Researcher: The target is a DUF2564 family protein: MGSHVNDFEEVKFRVETAQKMVGSATITMDPESLEHATNAVESARSQLEIMKSVATDLDEPFLINEEKKLSQCEHQLHEAKH

The starting binder is a nanobody, numbered sequentially along its chain: EVQLVESGGGLVQPGRSLTLSCAASGFTFSGYSMGWYRQAPGKQRELVAAIFDDSPLYADSVKGRFTISRDNAKNSIYLQMNSLRPEDTALYYCAILEMGDPDLFSPEGYDYWGQGTQVTVSS

Predicted structure:
Amino acid sequence: MGSHVNDFEEVKFRVETAQKMVGSATITMDPESLEHATNAVESARSQLEIMKSVATDLDEPFLINEEKKLSQCEHQLHEAKH
Amino acid sequence: EVQLVESGGGLVQPGRSLTLSCAASGFTFSGYSMGWYRQAPGKQRELVAAIFDDSPLYADSVKGRFTISRDNAKNSIYLQMNSLRPEDTALYYCAILEMGDPDLFSPEGYDYWGQGTQVTVSS
Repeated sequence: MGSHVNDFEEVKFRVETAQKMVGSATITMDPESLEHATNAVESARSQLEIMKSVATDLDEPFLINEEKKLSQCEHQLHEAKH
Repeated sequence: EVQLVESGGGLVQPGRSLTLSCAASGFTFSGYSMGWYRQAPGKQRELVAAIFDDSPLYADSVKGRFTISRDNAKNSIYLQMNSLRPEDTALYYCAILEMGDPDLFSPEGYDYWGQGTQVTVSS
């Protein structure tokens, strides 16, 4: 019995959580918060890439939106570290 | 120290409802993803529902019947279980989710679980 959660919903959950964690961490600039946000973003990226590998044309608008959100998170973390 | 205490389990007939509660202490509650897992005899522990802030995630088997919610003032999460089925019979655990974990649904190495609360759905 494997996991029975919709892959789209999992990616959405991970990306939304990552956005909120990055937003909070980049305001406080607390090193531990930045590390937790980084880990969440990296895990969300991995799940998004898995979903892209199995996606259909009907999924494309969703994937484009999540890609924009996650790319923004990655950019914000890069800026915070440099 | 982190503590998670589940309550609200019981014996109910199919089609009835229960509300589970999880009281948390020892950490900054609002900054974490929390969730409910369940384990039936002879089966692996599985994710039922998770929540971060106001964003929930549900297993397909409970979607539309269960609702997870969060009350930061009370440091608690809840699971409203409607239209209960015999297949929902399990020991239900509250947990803190690690959002960097690549497998939220079959977690290994989570250190913070409660003792669980038993839900039994039977005629």

How does it sit?

Modeller: It lies against a mostly helical surface. In CDR2, A50, F52 and L57 gather around target F13, while D53 and D54 form salt bridges with target K20. In CDR3, M99 spans target F13, R14, T17, M21 and A40, and L104 leans on target R14. Framework residues D60 and K63 engage target H4 and E9, respectively. All structures and outcomes here are computed, with no experiment behind them.

Researcher: What does the first trial, L104->A, do?

Modeller: Predicted affinity decreases sharply. Alanine lacks most of the side chain that rests on target R14, and no reliable binding pose emerges. Losing that contact may be the cause, at least in this sequence.

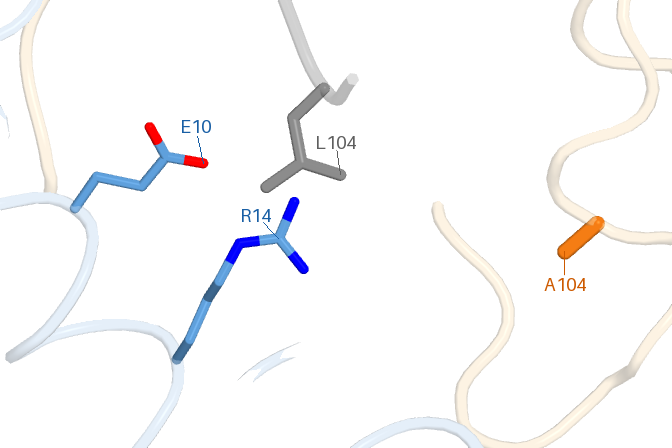
L104->A overlaid on the earlier pose near target E10 and R14, with the old side chain gray, the new one orange and target residues blue. Here and below, any dashes link polar atoms that lie close in one sampled model; the text goes by what most predictions agree on, which may be fewer bonds.

Researcher: And D53->F + D101->S?

Modeller: The pair is expected to hurt badly. Phenylalanine cannot keep D53's salt bridge to target K20, and serine replaces a CDR3 residue that has a backbone hydrogen bond with target R14. The variant has no dependable pose, and the mutations' effects cannot be separated.

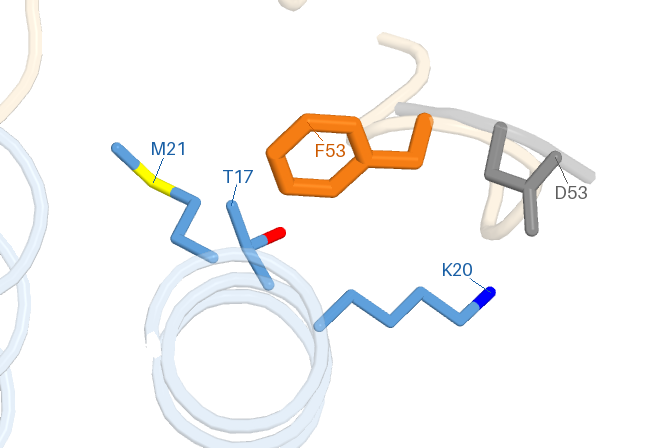
D53->F overlaid on the earlier pose beside target T17, K20 and M21.

Researcher: What about F105->Y in CDR3?

Modeller: It brings a large decrease in predicted affinity. F105 fits against target S3, V5 and E10. Tyrosine adds only a hydroxyl, which may be hard to accommodate there, but its placement is too uncertain to tell.

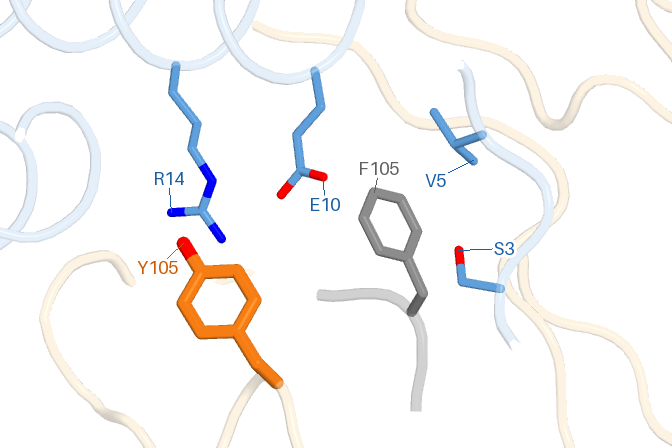
F105->Y on the earlier pose, with target S3, V5, E10 and R14.

Researcher: And G100->L, in the same loop?

Modeller: This is expected to hurt greatly. G100 only grazes target N39, A40 and S43, and with leucine no convincing complex forms. The loop may need glycine's small size or backbone freedom.

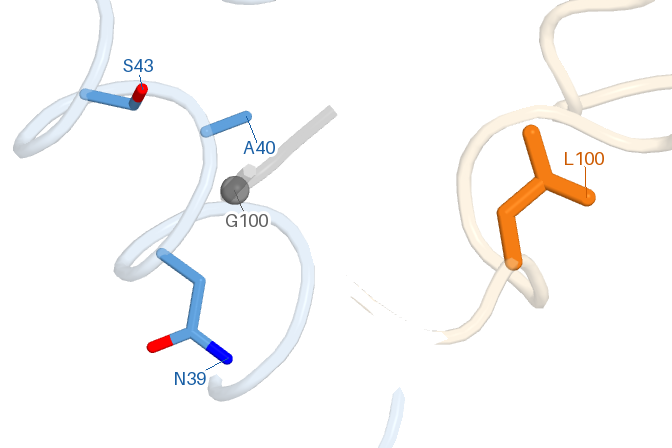
G100->L on the earlier pose, near target N39, A40 and S43.

Researcher: How does P56->T in CDR2 fare?

Modeller: Predicted affinity increases, making this the best design so far. Either residue only brushes target F13, but the binder's neighbouring S55 now settles against that ring. Removing proline's backbone constraint plausibly lets the loop fit more closely.

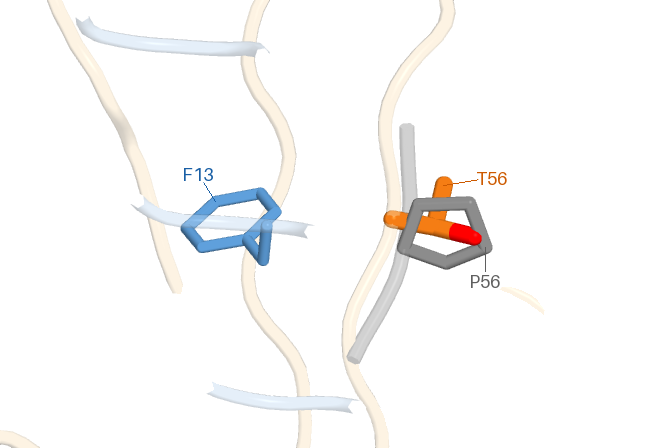
P56->T beside target F13.

Researcher: With T56 carried forward, what does I51->V do?

Modeller: Predicted affinity is essentially unchanged, so I51 stays. Both side chains make only marginal contact with target F13, which may be why shortening this CDR2 residue matters little.

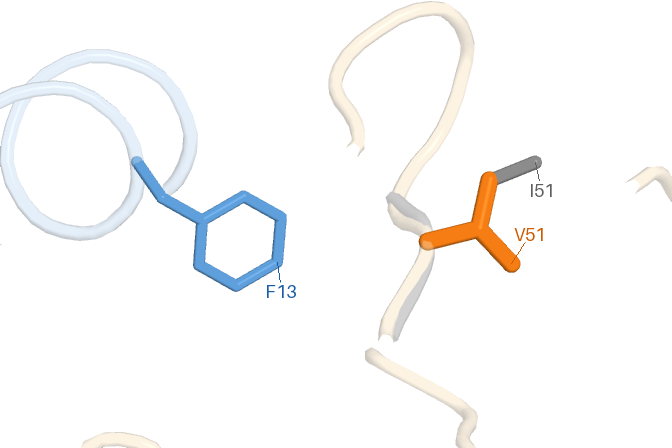
I51->V beside target F13.

Researcher: And S55->N?

Modeller: It is expected to make little difference, and serine stays. S55 lies against target F13 and E16 and hydrogen bonds to target E16 and K20. Asparagine still touches target F13, but bonds to its backbone and to target T17 instead. One polar arrangement seems to substitute for the other.

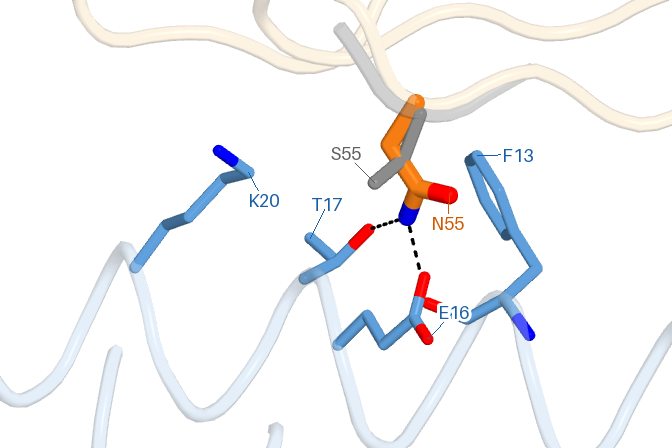
S55->N among target F13, E16, T17 and K20.

Researcher: What happens with L104->D?

Modeller: Predicted affinity decreases. An acid might seem suited to target R14, yet aspartate hardly reaches the residue leucine rested on. Binder F105 gains contact with target F13 and R14, but binder M99 loses its packing on F13 and its backbone hydrogen bond with R14. The bond from binder P102 to target Q47 goes too, suggesting an unfavourable shift of the loop.

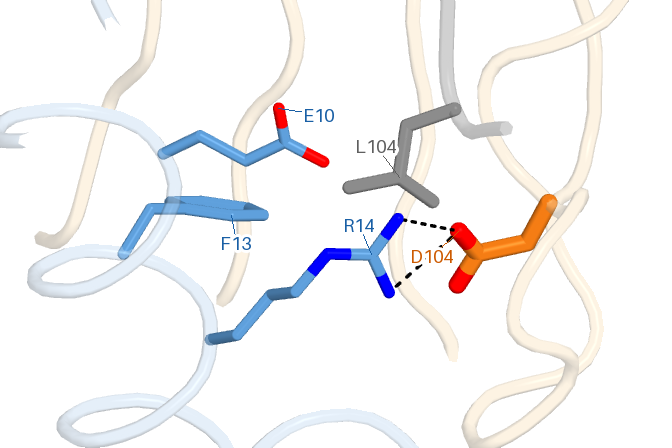
L104->D with target E10, F13 and R14.

Researcher: What about G31->K in CDR1?

Modeller: That mutation is expected to help, and it joins T56 in the best design so far. Glycine has no stable contact, while lysine lightly touches the target's S33. Binder Y32 now meets target H36, and framework E46 meets target S3, so the benefit may be largely indirect.

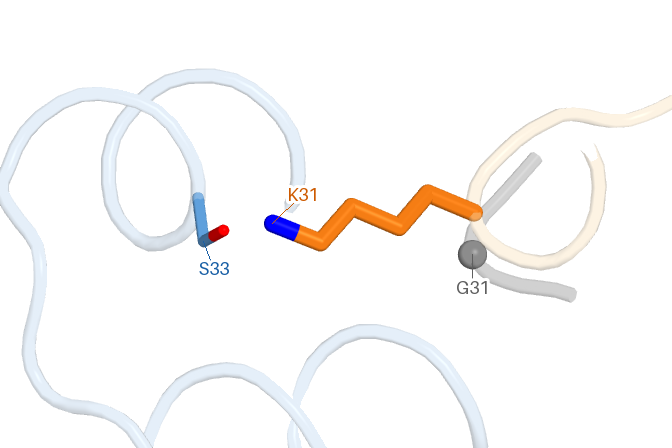
G31->K near the target's S33.

Researcher: And S33->W, in the binder's own CDR1?

Modeller: Predicted affinity decreases steeply. Serine just skims target F13, whereas tryptophan presses on target T17. CDR3 picks up contacts with target F13, N39 and S43, but its M99 loses hold of target F13 and R14. The bulky ring probably displaces M99 from a more valuable position.

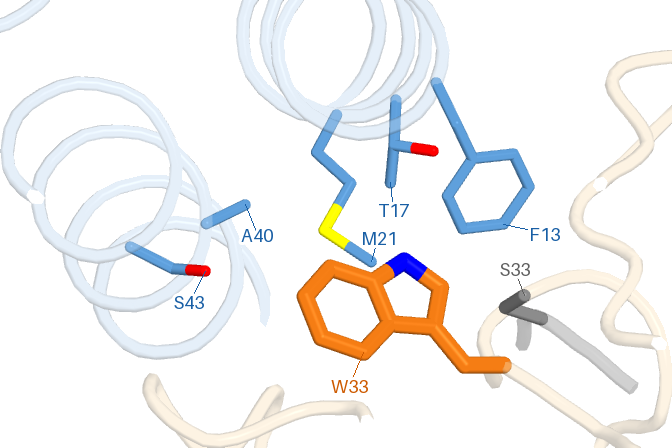
Binder S33->W among target F13, T17, M21, A40 and S43.

Researcher: How about L57->I + L104->E?

Modeller: Together they are expected to hurt severely, and no trustworthy pose remains. L57 nestles among target V5, E9, E10 and F13, where different branching might fit poorly. Glutamate puts a charge where L104 offered target R14 a nonpolar surface. Either could be responsible.

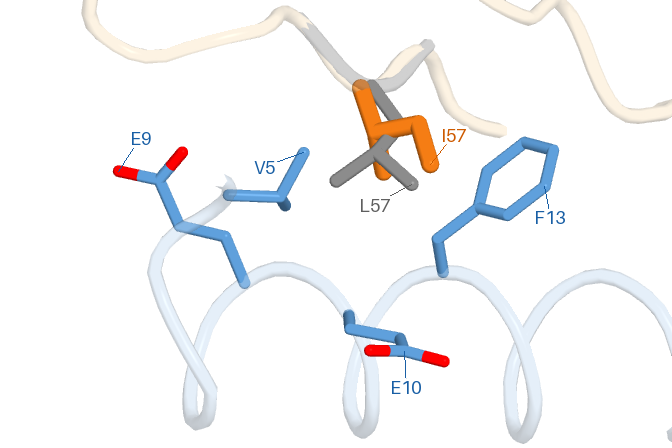
L57->I on the earlier pose, with target V5, E9, E10 and F13.

Researcher: And L57->R + A59->S, both in CDR2?

Modeller: There is a large decrease in predicted affinity. Arginine forms a salt bridge with target E10 but gives up target V5, and serine loses alanine's faint contact with target S3, H4 and V5. Also gone are binder E46's packing on target S3 and the backbone hydrogen bonds from binder D60 and M99 to target H4 and R14. The new charge pair apparently cannot compensate.

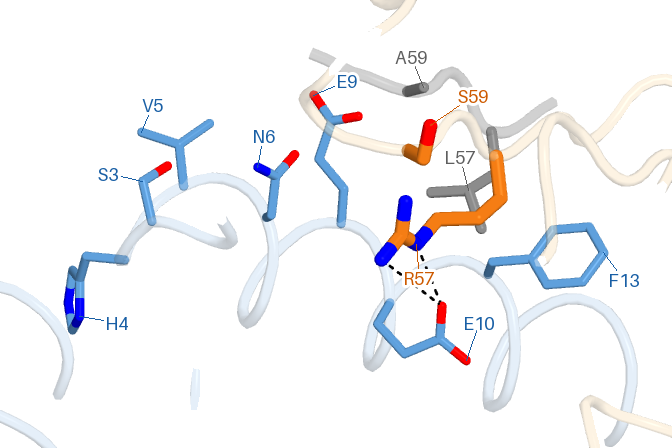
L57->R + A59->S with target H4, V5, E9, E10 and F13.

Researcher: What does L104->A do now that K31 and T56 are present?

Modeller: It is again expected to hurt badly. With leucine's contact on target R14 trimmed away, the binder cannot be placed reliably, so those mutations do not make up for the loss.

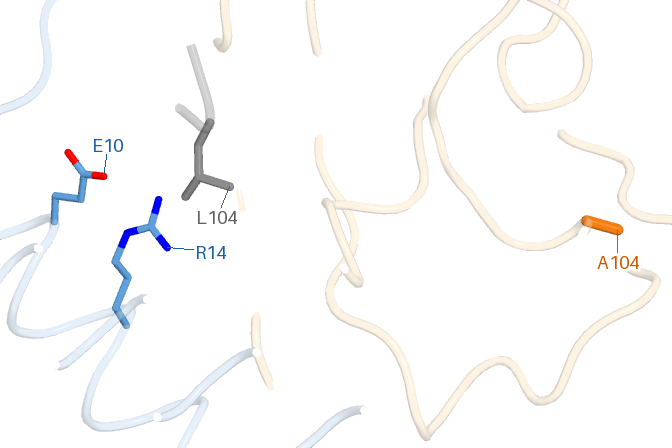
L104->A on the earlier pose, beside target E10 and R14.

Researcher: And D101->G + L104->D?

Modeller: Predicted affinity decreases greatly, with no credible pose. Both original residues engage target R14, through a backbone hydrogen bond and packing, respectively. Glycine may loosen the loop further, but aspartate alone was tried on an earlier design, so their shares are unclear.

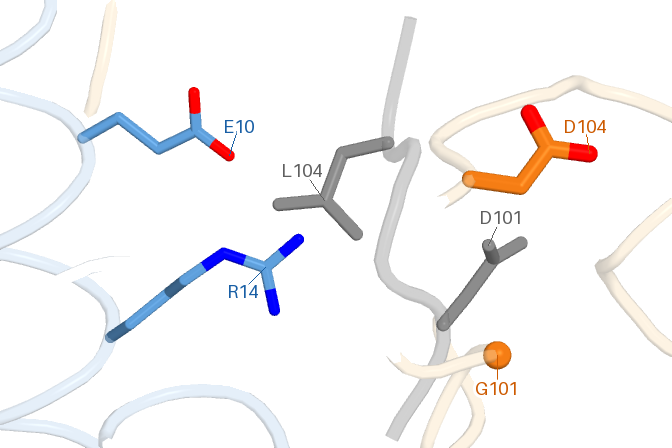
D101->G + L104->D on the earlier pose, near target E10 and R14.

Researcher: What about S33->A + L104->A in the binder?

Modeller: Predicted affinity increases, and both mutations enter the best design so far. A33 loses serine's light touch on target F13, and A104 scarcely reaches target R14. Meanwhile binder E98 gains a hydrogen bond to target H36 and binder F105 packs against target F13 and R14, though binder M99 leaves target A40.

Since L104->A alone fares so poorly on the same design, S33->A makes the difference here, perhaps by letting CDR3 resettle. Its effect with leucine retained is unknown.

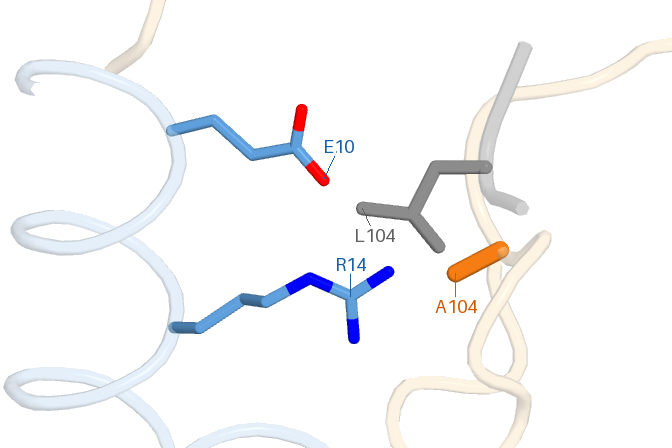
L104->A with target E10 and R14.

Researcher: From there, what does D53->N do?

Modeller: It is expected to hurt a great deal. Asparagine is similar in size but neutral, so the salt bridge to target K20 disappears and little contact remains. Binder E98 also loses target H36, and binder F105 loses target R14. The charge at position 53 likely steadies the wider interface.

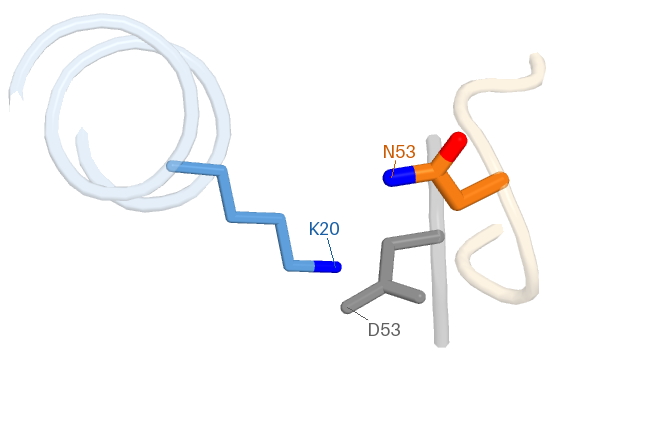
D53->N beside target K20.

Researcher: And D53->S + T56->A?

Modeller: Predicted affinity decreases sharply, leaving no well-defined pose. Serine cannot form the salt bridge to target K20, while T56 had only a glancing contact with target F13. Lost charge fits every replacement of D53, though alanine may contribute.

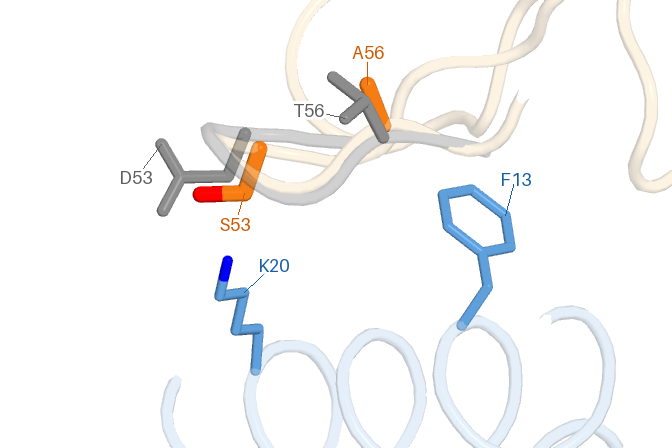
D53->S + T56->A on the earlier pose, with target F13 and K20.

Researcher: Which design is best overall?

Modeller: The one carrying G31->K + S33->A + P56->T + L104->A, which has a confidently modelled interface and far higher predicted affinity than the start. Its sequence is: EVQLVESGGGLVQPGRSLTLSCAASGFTFSKYAMGWYRQAPGKQRELVAAIFDDSTLYADSVKGRFTISRDNAKNSIYLQMNSLRPEDTALYYCAILEMGDPDAFSPEGYDYWGQGTQVTVSS

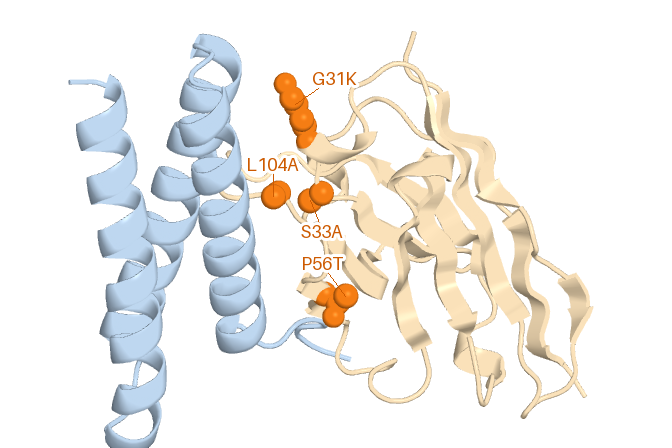
The whole final complex, with the target pale blue, the binder pale orange and side chains that differ from the start as orange spheres.

Researcher: What does this target want from a binder?

Modeller: The predictions favour nonpolar cover over target F13, T17 and M21, supplied by binder A50, F52, L57, M99 and F105. Around it they favour complementary charges: binder D53 and D54 at target K20, with the direct evidence strongest for D53, and binder K63 at target E9. Backbone hydrogen bonds tie CDR3 to target R14 and binder D60 to target H4, while binder Y32 and E98 engage target H36.

On the binder, they prefer threonine to proline at 56 and lysine to glycine at 31, where it ends up hydrogen bonded to the target's S33. Position 51 accepts isoleucine or valine, and 55 serine or asparagine. Alanine at 104 is favoured only alongside alanine at 33. They argue against bulk at 33 or 100, tyrosine at 105, an acid at 104, removing the charge at 53, and changes that pull binder M99 away from target F13 and R14.